A phenylalanine on one of the target's helices sits at the centre of this site, with two glutamates and an arginine among the residues around it. The target is a Neisseriaceae protein annotated as shikimate kinase, possibly just one domain of it, and the binder is a nanobody.

Target sequence: MEHAERASSLLKLISHPHRLMILCLLAQSERNVTEIVNIIGINQTAVSNHLAKLRAKGVVDYTRYHRILQYRITSPEIFNLLEAMCQVYCATDREAKQ

Starting nanobody: QVQLQESGGGLVQAGGSLRLSCAASGNIDSNAWMGWYRQAPGKEREFVAAISGSGNAIYADSVKGRFTISRDNAKNTVYLQMNSLKPEDTAVYYCASSDREYWGQGTQVTVSS

Predicted complex (target, then binder):
Amino acid sequence: MEHAERASSLLKLISHPHRLMILCLLAQSERNVTEIVNIIGINQTAVSNHLAKLRAKGVVDYTRYHRILQYRITSPEIFNLLEAMCQVYCATDREAKQ
Amino acid sequence: QVQLQESGGGLVQAGGSLRLSCAASGNIDSNAWMGWYRQAPGKEREFVAAISGSGNAIYADSVKGRFTISRDNAKNTVYLQMNSLKPEDTAVYYCASSDREYWGQGTQVTVSS
């Protein structure tokens, strides 16, 4: 019962395509807001709002280096979920289309 | 092209320890996460641990406090120190790059009671 509620909460969080893209990027390496903006191509306020929502749910956090916030994933459940989802939806499998 | 080779698996009694190694050949971004996953027979592959380029580690709850991930960037190698092993830790352990496009062939860990 509680596992289903936890999974539902995580799925609601990542149902937004930009938040999913941000999480896929952070699963590759730690990144600051400017790097995420440059890769995804949405404005900085939108990226910051998505990061705030992810942080409020304990999925990401940052380390401060002077004026830069370096974000990272902090939830092991997200690594499991992204592995399952990104293997199917985020990453092109090896084009094993034969 | 990246190739990953796991080693260090084996048969160990419950309560024992093993140290897995993952040697990467090719051009691995030193800033990238490197991780360990495992798959037991009849189960889905699950996340075990990951370490970022800056040394931040994340562990699955089932292994937290017993396993330690570390990396040696000079050797392009990631380690998983596994202590207080339990029979439920029995699985094939895979090392994966951050893009998850490359996986090693896996190393078998068997924990007997």

All structures and binding effects here are computed, not measured. Residues are numbered sequentially along each chain, not by an antibody scheme.

At the outset, binder W33, F47, A50 and I58 surround that phenylalanine, target F79. Binder S52, S54 and N56 hydrogen bond to target E30, while binder Y37, R100 and W103 meet target E83. Each variant puts substitutions into the reference, the best binder so far, beginning with the starting nanobody.

## R100H and E101W

In CDR3, R100 forms a salt bridge with target E83, and E101 only grazes target R94. Are R100H and E101W a good idea or a bad idea for binding?

A good idea: predicted affinity rises, and this variant becomes the reference. H100 loses the salt bridge and just brushes target R94, but W101 lies against target F79, E83 and Q87. Covering this helix with a large ring plausibly outweighs the lost charge pair, though the two substitutions are not tested separately.

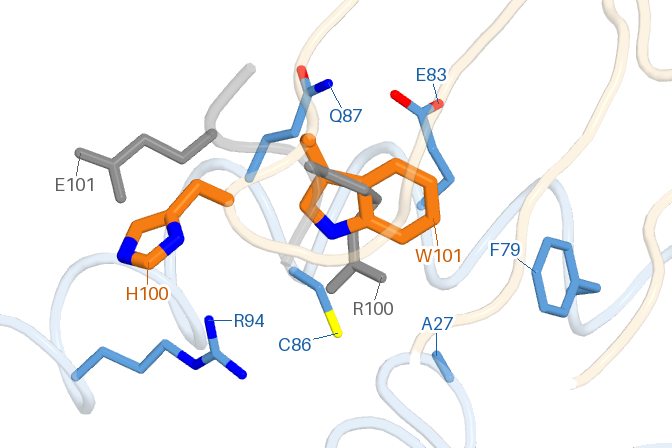
E101W and R100H near target F79, E83, Q87 and R94, with old side chains gray, new ones orange and target residues blue. Here and below, any dashes link polar atoms that lie close in one sampled model; only those that persist from model to model count as bonds in the text.

## S52G and S54G

Both CDR2 serines hydrogen bond to target E30. What do S52G and S54G do to binding?

They severely impair predicted binding, and the model finds no reliable placement for the nanobody. Glycine offers no hydroxyl to the carboxylate and may also loosen the loop.

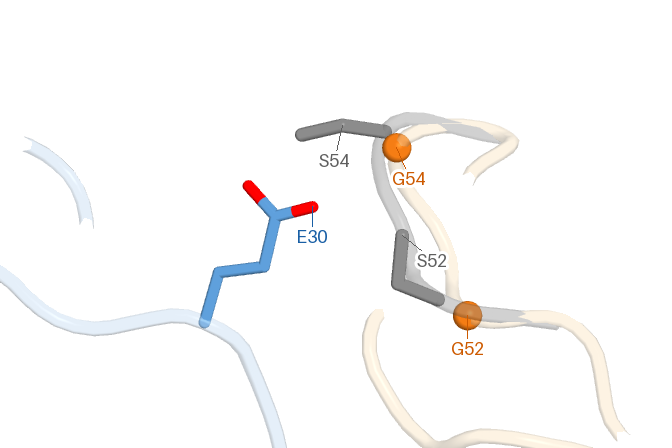
S52G and S54G beside target E30.

## S98L and H100R

In CDR3, S98 rests on target Q28 and hydrogen bonds to its backbone, while H100 hardly reaches target R94. What's the likely effect of S98L and H100R?

Likely a gain in binding, and both substitutions enter the reference. L98 settles against target F79 as W101 leaves it, and binder Y37 and F47 gain hydrogen bonds to target F79 and N80. The restored R100 holds no stable contact, so leucine's nonpolar fit against the ring is the more plausible cause.

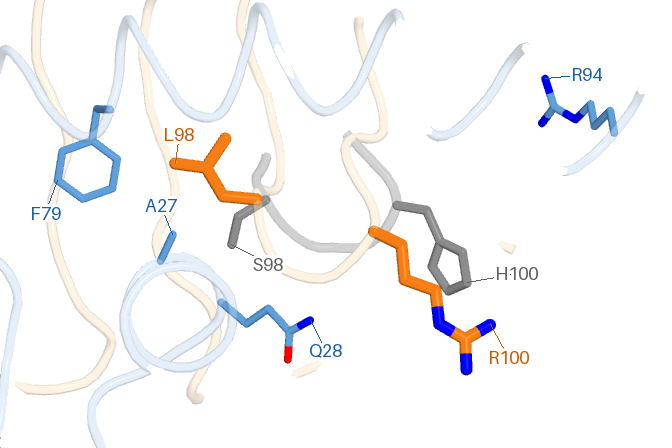
S98L and H100R with target A27, Q28, F79 and R94.

## W33E and W101R

W33, in CDR1, touches target A27, Q28, S29 and F79 and hydrogen bonds to the backbone of target L26 and Q28. W101 now covers target L82, E83 and C86. Suppose W33E and W101R were present: would this be a poorer binder?

Yes, a much poorer one by prediction, with no dependable model of the complex. Two broad rings give way to flexible, charged side chains, which probably cannot cover the same surface. Either could contribute.

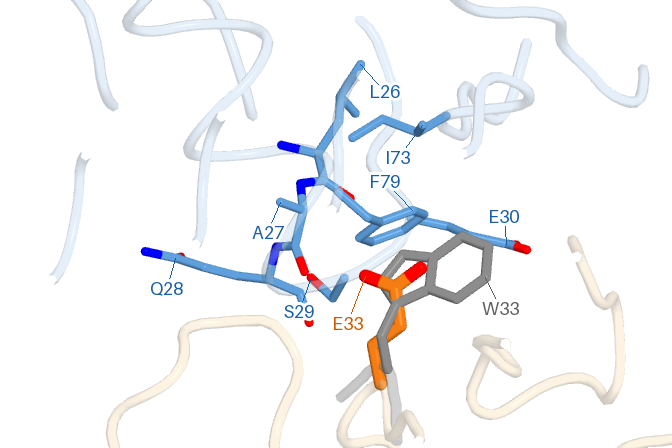
W33E, laid onto the reference pose, near target L26, A27, Q28, S29 and F79.

## S30K and I58V

S30, in CDR1, has no lasting contact with the target, while I58, in CDR2, lies against target T74, P76 and F79. Do S30K and I58V leave affinity intact?

Predicted affinity actually increases, and this variant becomes the reference. K30 makes no stable contact either, and V58 touches the same residues as isoleucine. The contacts do not explain the gain.

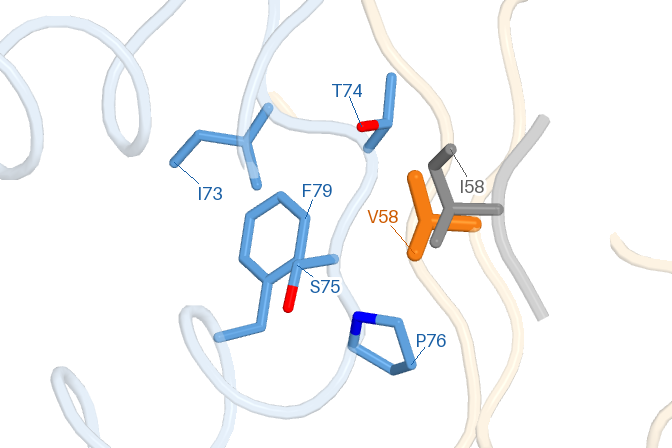
I58V beside target T74, P76 and F79.

## W33G and S52Q

W33 spans target L26 through S29 and reaches F79, and S52 hydrogen bonds to target E30. Are W33G and S52Q a good or a bad idea?

A bad idea: predicted binding drops sharply. G33 keeps only the backbone hydrogen bond to target Q28. Q52 reaches the backbone of target L26 and touches S29 and E30, but makes no hydrogen bond to E30. Glutamine apparently cannot make up for the missing ring and hydroxyl.

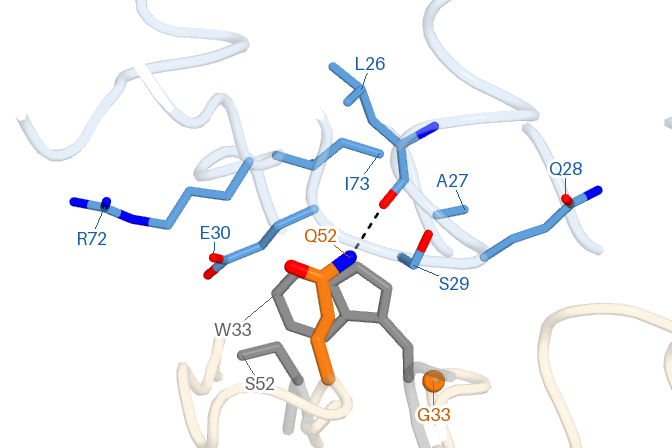
W33G and S52Q near target L26, Q28, S29 and E30.

## A32P and S54D

A32, in CDR1, skims target Q28 and S29, and S54 hydrogen bonds to target E30. How do A32P and S54D affect binding?

They impair it in the prediction. D54 finds a hydrogen bond to target Q70 but places its negative charge next to target E30. Repulsion is a reasonable explanation, although P32, which only skims target Q28, may also constrain its loop.

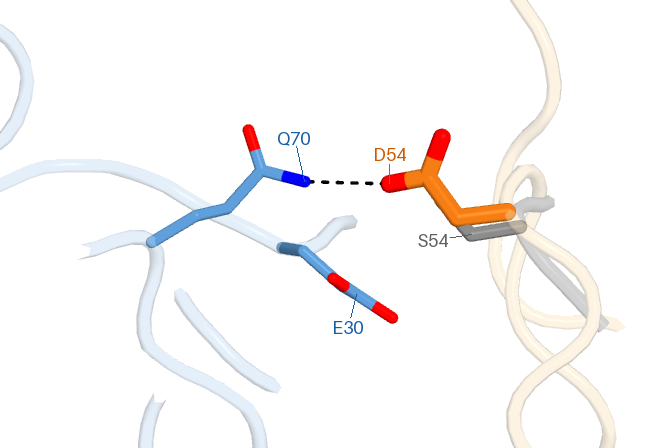
S54D with target E30 and Q70.

## S52D and S54A

The two serines each offer a hydroxyl to target E30. What's the likely effect of S52D and S54A?

Likely a large loss in binding. D52 presses its carboxylate against target E30, and A54 scarcely reaches that residue. Both hydrogen bonds disappear, and charge repulsion probably adds to the cost.

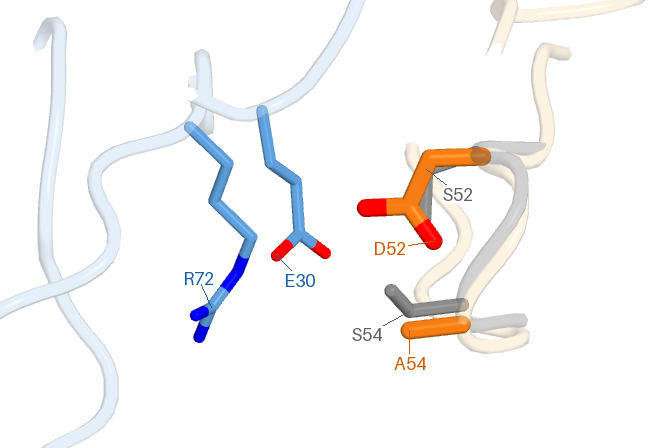
S52D and S54A near target E30 and R72.

## A50L and Y59F

In CDR2, A50 touches target F79, and Y59 lies at the fringe of target P76. With A50L and Y59F present, would the nanobody bind more poorly?

No, it is predicted to be about as good as before, so the reference stays. L50 still meets target F79, F59 remains peripheral, and binder L98 adds a contact with target A27. There seems to be room for a larger nonpolar side chain at 50, but no reward.

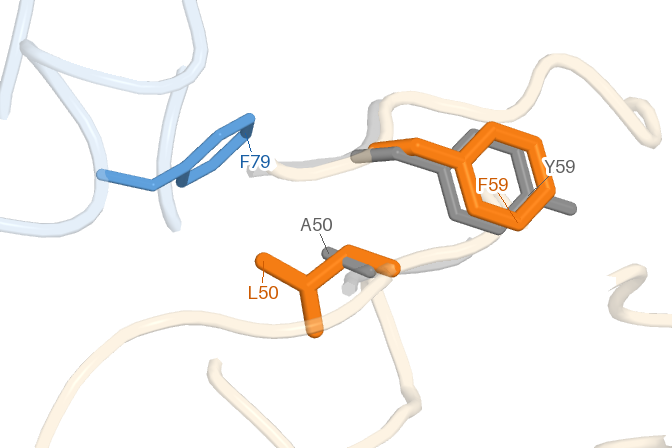
A50L and Y59F with target F79.

## A50K and Y102G

A50 sits against target F79, whereas Y102, in CDR3, makes no consistent target contact. Does affinity survive A50K and Y102G?

No, predicted affinity falls steeply, and no convincing bound arrangement emerges. Since leucine is tolerated at 50, burying lysine's charge beside the ring is a likelier problem than bulk alone. Glycine at 102 could also destabilize CDR3.

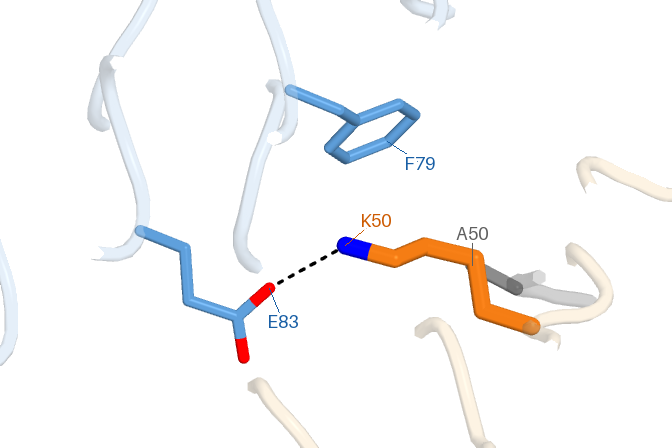
A50K near target F79 and E83.

## D99G and R100K

In CDR3, D99 brushes target Q28, and R100 now has a backbone-mediated hydrogen bond with target R94. Are D99G and R100K good or bad for binding?

Neither, really. Predicted binding holds steady, and the reference is unchanged. G99 lightly touches target A27 and Q28, and K100 has no persistent partner. Neither original side chain appears to contribute much.

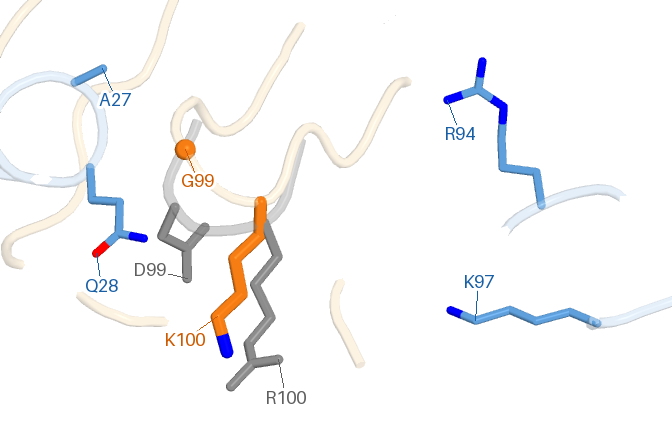
R100K and D99G near target A27, Q28 and R94.

## Y59I and W101D

Y59 grazes target P76, while W101 covers target L82, E83, C86 and R94. What do Y59I and W101D do to binding?

They leave predicted binding about the same, and neither is kept. I59 stays peripheral. D101 gives up the ring's packing and sits near the like charge of target E83, but forms a salt bridge with target R94. Binder W103 also gains contact with that arginine. These gains may offset the losses, so tryptophan is not the only workable choice at 101.

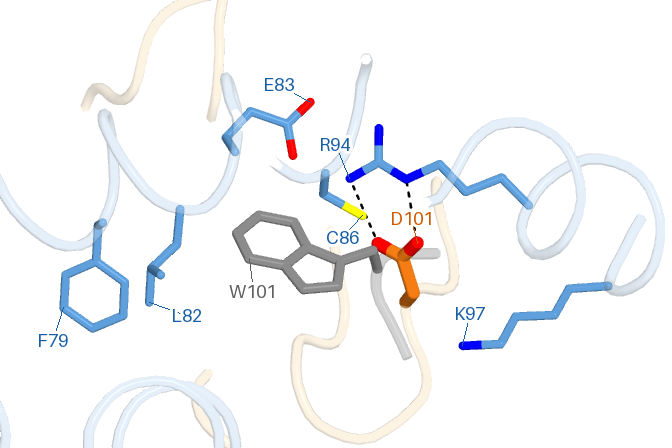
W101D among target L82, E83, C86 and R94.

## S52D and D99L

S52 hydrogen bonds to target E30, and D99 makes only slight contact with target Q28. What should we expect from S52D and D99L?

Likely a large loss in binding. L99 rests on target Q28, but D52 again trades a hydrogen bond for like charges side by side. Position 99 tolerates glycine, which points toward D52 as the main cause.

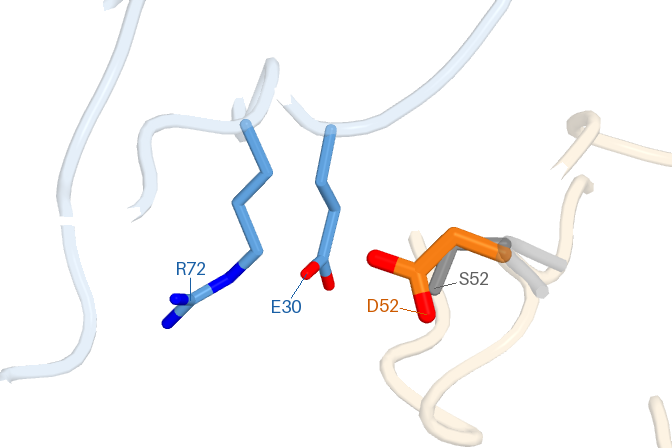
S52D near target E30 and R72.

## S52T and L98H

S52 donates a hydrogen bond to target E30, and L98 lies against target F79. Would S52T and L98H make this a poorer binder?

Yes, a poorer one in the model. T52 keeps the hydrogen bond, and H98 touches target F79 while bonding to the backbone of target A27. However, binder Y37 and A50 lose their contacts with target F79, and binder W101 leaves target L82. Either threonine's extra methyl or histidine's polar ring may disturb the surrounding fit.

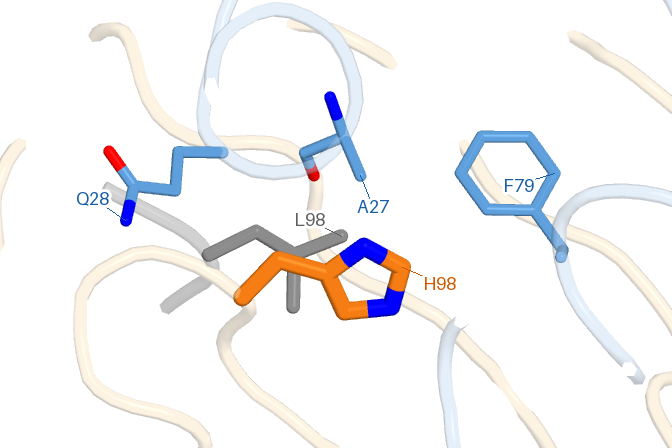
L98H with target A27, Q28 and F79.

## A50V and R100Y

A50 touches target F79, and R100 has its backbone-mediated bond with target R94. Do A50V and R100Y leave affinity intact?

Yes, predicted affinity is intact, and the reference stands. V50 keeps the contact with target F79, while Y100 finds no stable partner. This fits a position 50 that accepts modest nonpolar side chains and a position 100 that does little at the interface.

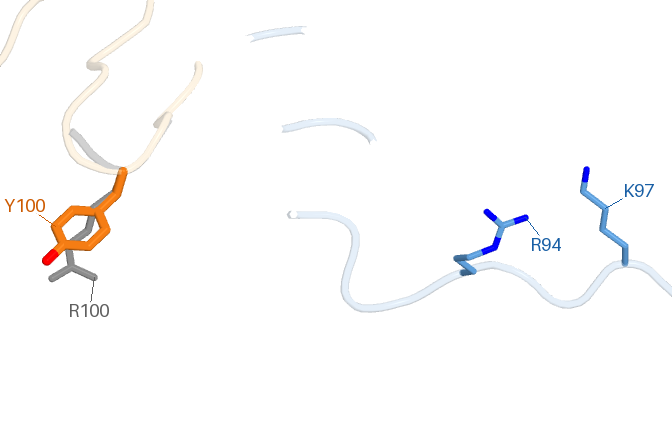
R100Y near target R94 and K97.

## R100W and W101L

R100 bonds with target R94, and W101 lies across target L82, E83, C86 and R94. Are R100W and W101L a good idea or a bad one?

A bad one: predicted binding drops. W100 takes over target L82, E83 and C86, while L101 has no lasting contact. Moving the ring may strain the loop, and neither position now engages target R94, which both tryptophan and aspartate reach from 101.

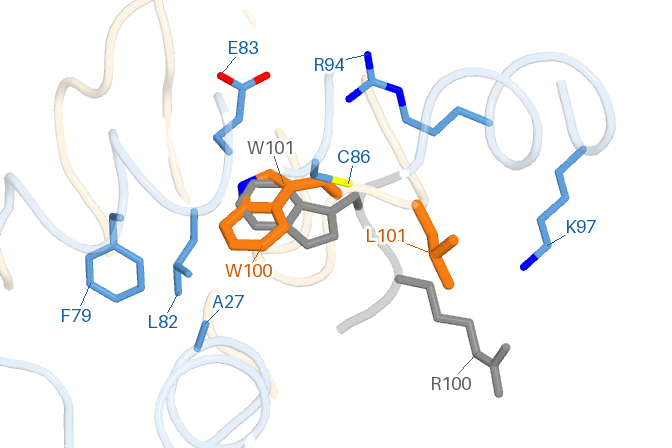
R100W and W101L near target L82, E83, C86 and R94, with the old binder laid onto the new pose.

## S52D and W101Y

S52 hydrogen bonds to target E30, and W101 covers target L82, E83, C86 and R94. What do S52D and W101Y do to binding?

They greatly impair predicted binding, leaving no trustworthy pose. Every variant with D52 fares badly, so repulsion from target E30 could be enough. That leaves tyrosine's suitability at 101 unresolved.

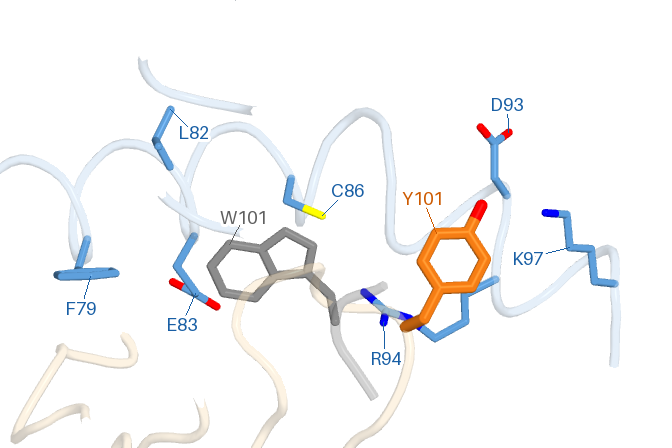
W101Y, laid onto the reference pose, near target L82, E83, C86 and R94.

## W33I and R100M

W33 bridges target L26 through S29 and F79, while R100 bonds with target R94. What's the likely effect of W33I and R100M?

Likely a large loss, and the model cannot settle on a bound position. Position 100 accepts lysine and tyrosine, so suspicion falls on I33. Isoleucine is nonpolar but lacks both tryptophan's broad face and its hydrogen-bonding ring NH.

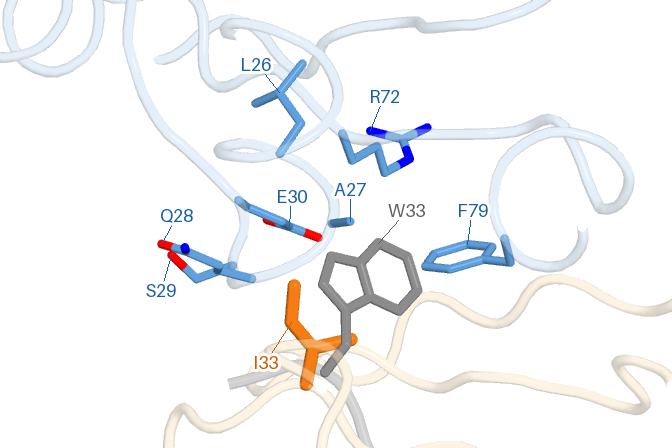
W33I, laid onto the reference pose, near target L26, A27, Q28, S29 and F79.

## The best design

The best design overall is the reference established by S30K and I58V, which also carries S98L and E101W. It is predicted to bind far better than the starting nanobody, with a confidently modelled interface.

Its sequence: QVQLQESGGGLVQAGGSLRLSCAASGNIDKNAWMGWYRQAPGKEREFVAAISGSGNAVYADSVKGRFTISRDNAKNTVYLQMNSLKPEDTAVYYCASLDRWYWGQGTQVTVSS

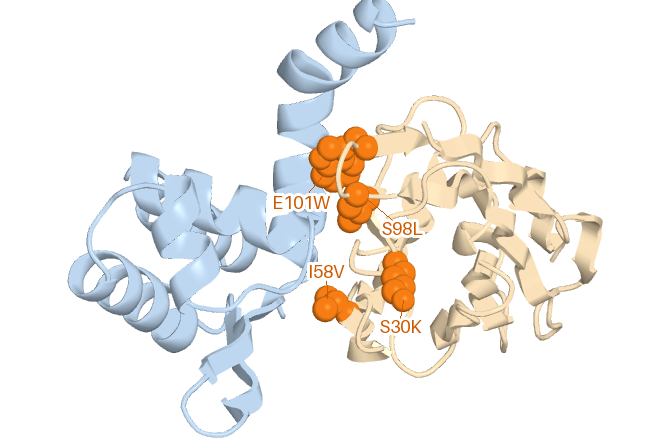
The whole final complex, with the target pale blue, the binder pale orange and side chains that differ from the start as orange spheres.

## What this target wants

The predictions favor a nonpolar enclosure around target F79, formed by binder W33, F47, V58, L98 and alanine, valine or leucine at 50. W33 also holds the target backbone at L26 and Q28, and every variant replacing it fares far worse, though always alongside a second substitution.

At target E30, they favor small, neutral hydrogen-bond donors: binder S52 and S54, supported by N56. Along target L82, E83, C86 and R94, they favor tryptophan at binder 101, although an aspartate paired with target R94 does about as well. Binder framework residues Y37, R45 and W103 complete the contact with target E83, R45 through a salt bridge. Binder positions 59, 99 and 100 appear more forgiving.

The predictions argue against acidic side chains beside target E30, removing the serine hydroxyls, replacing W33, burying a charge at binder 50, or moving the tryptophan from 101 to 100.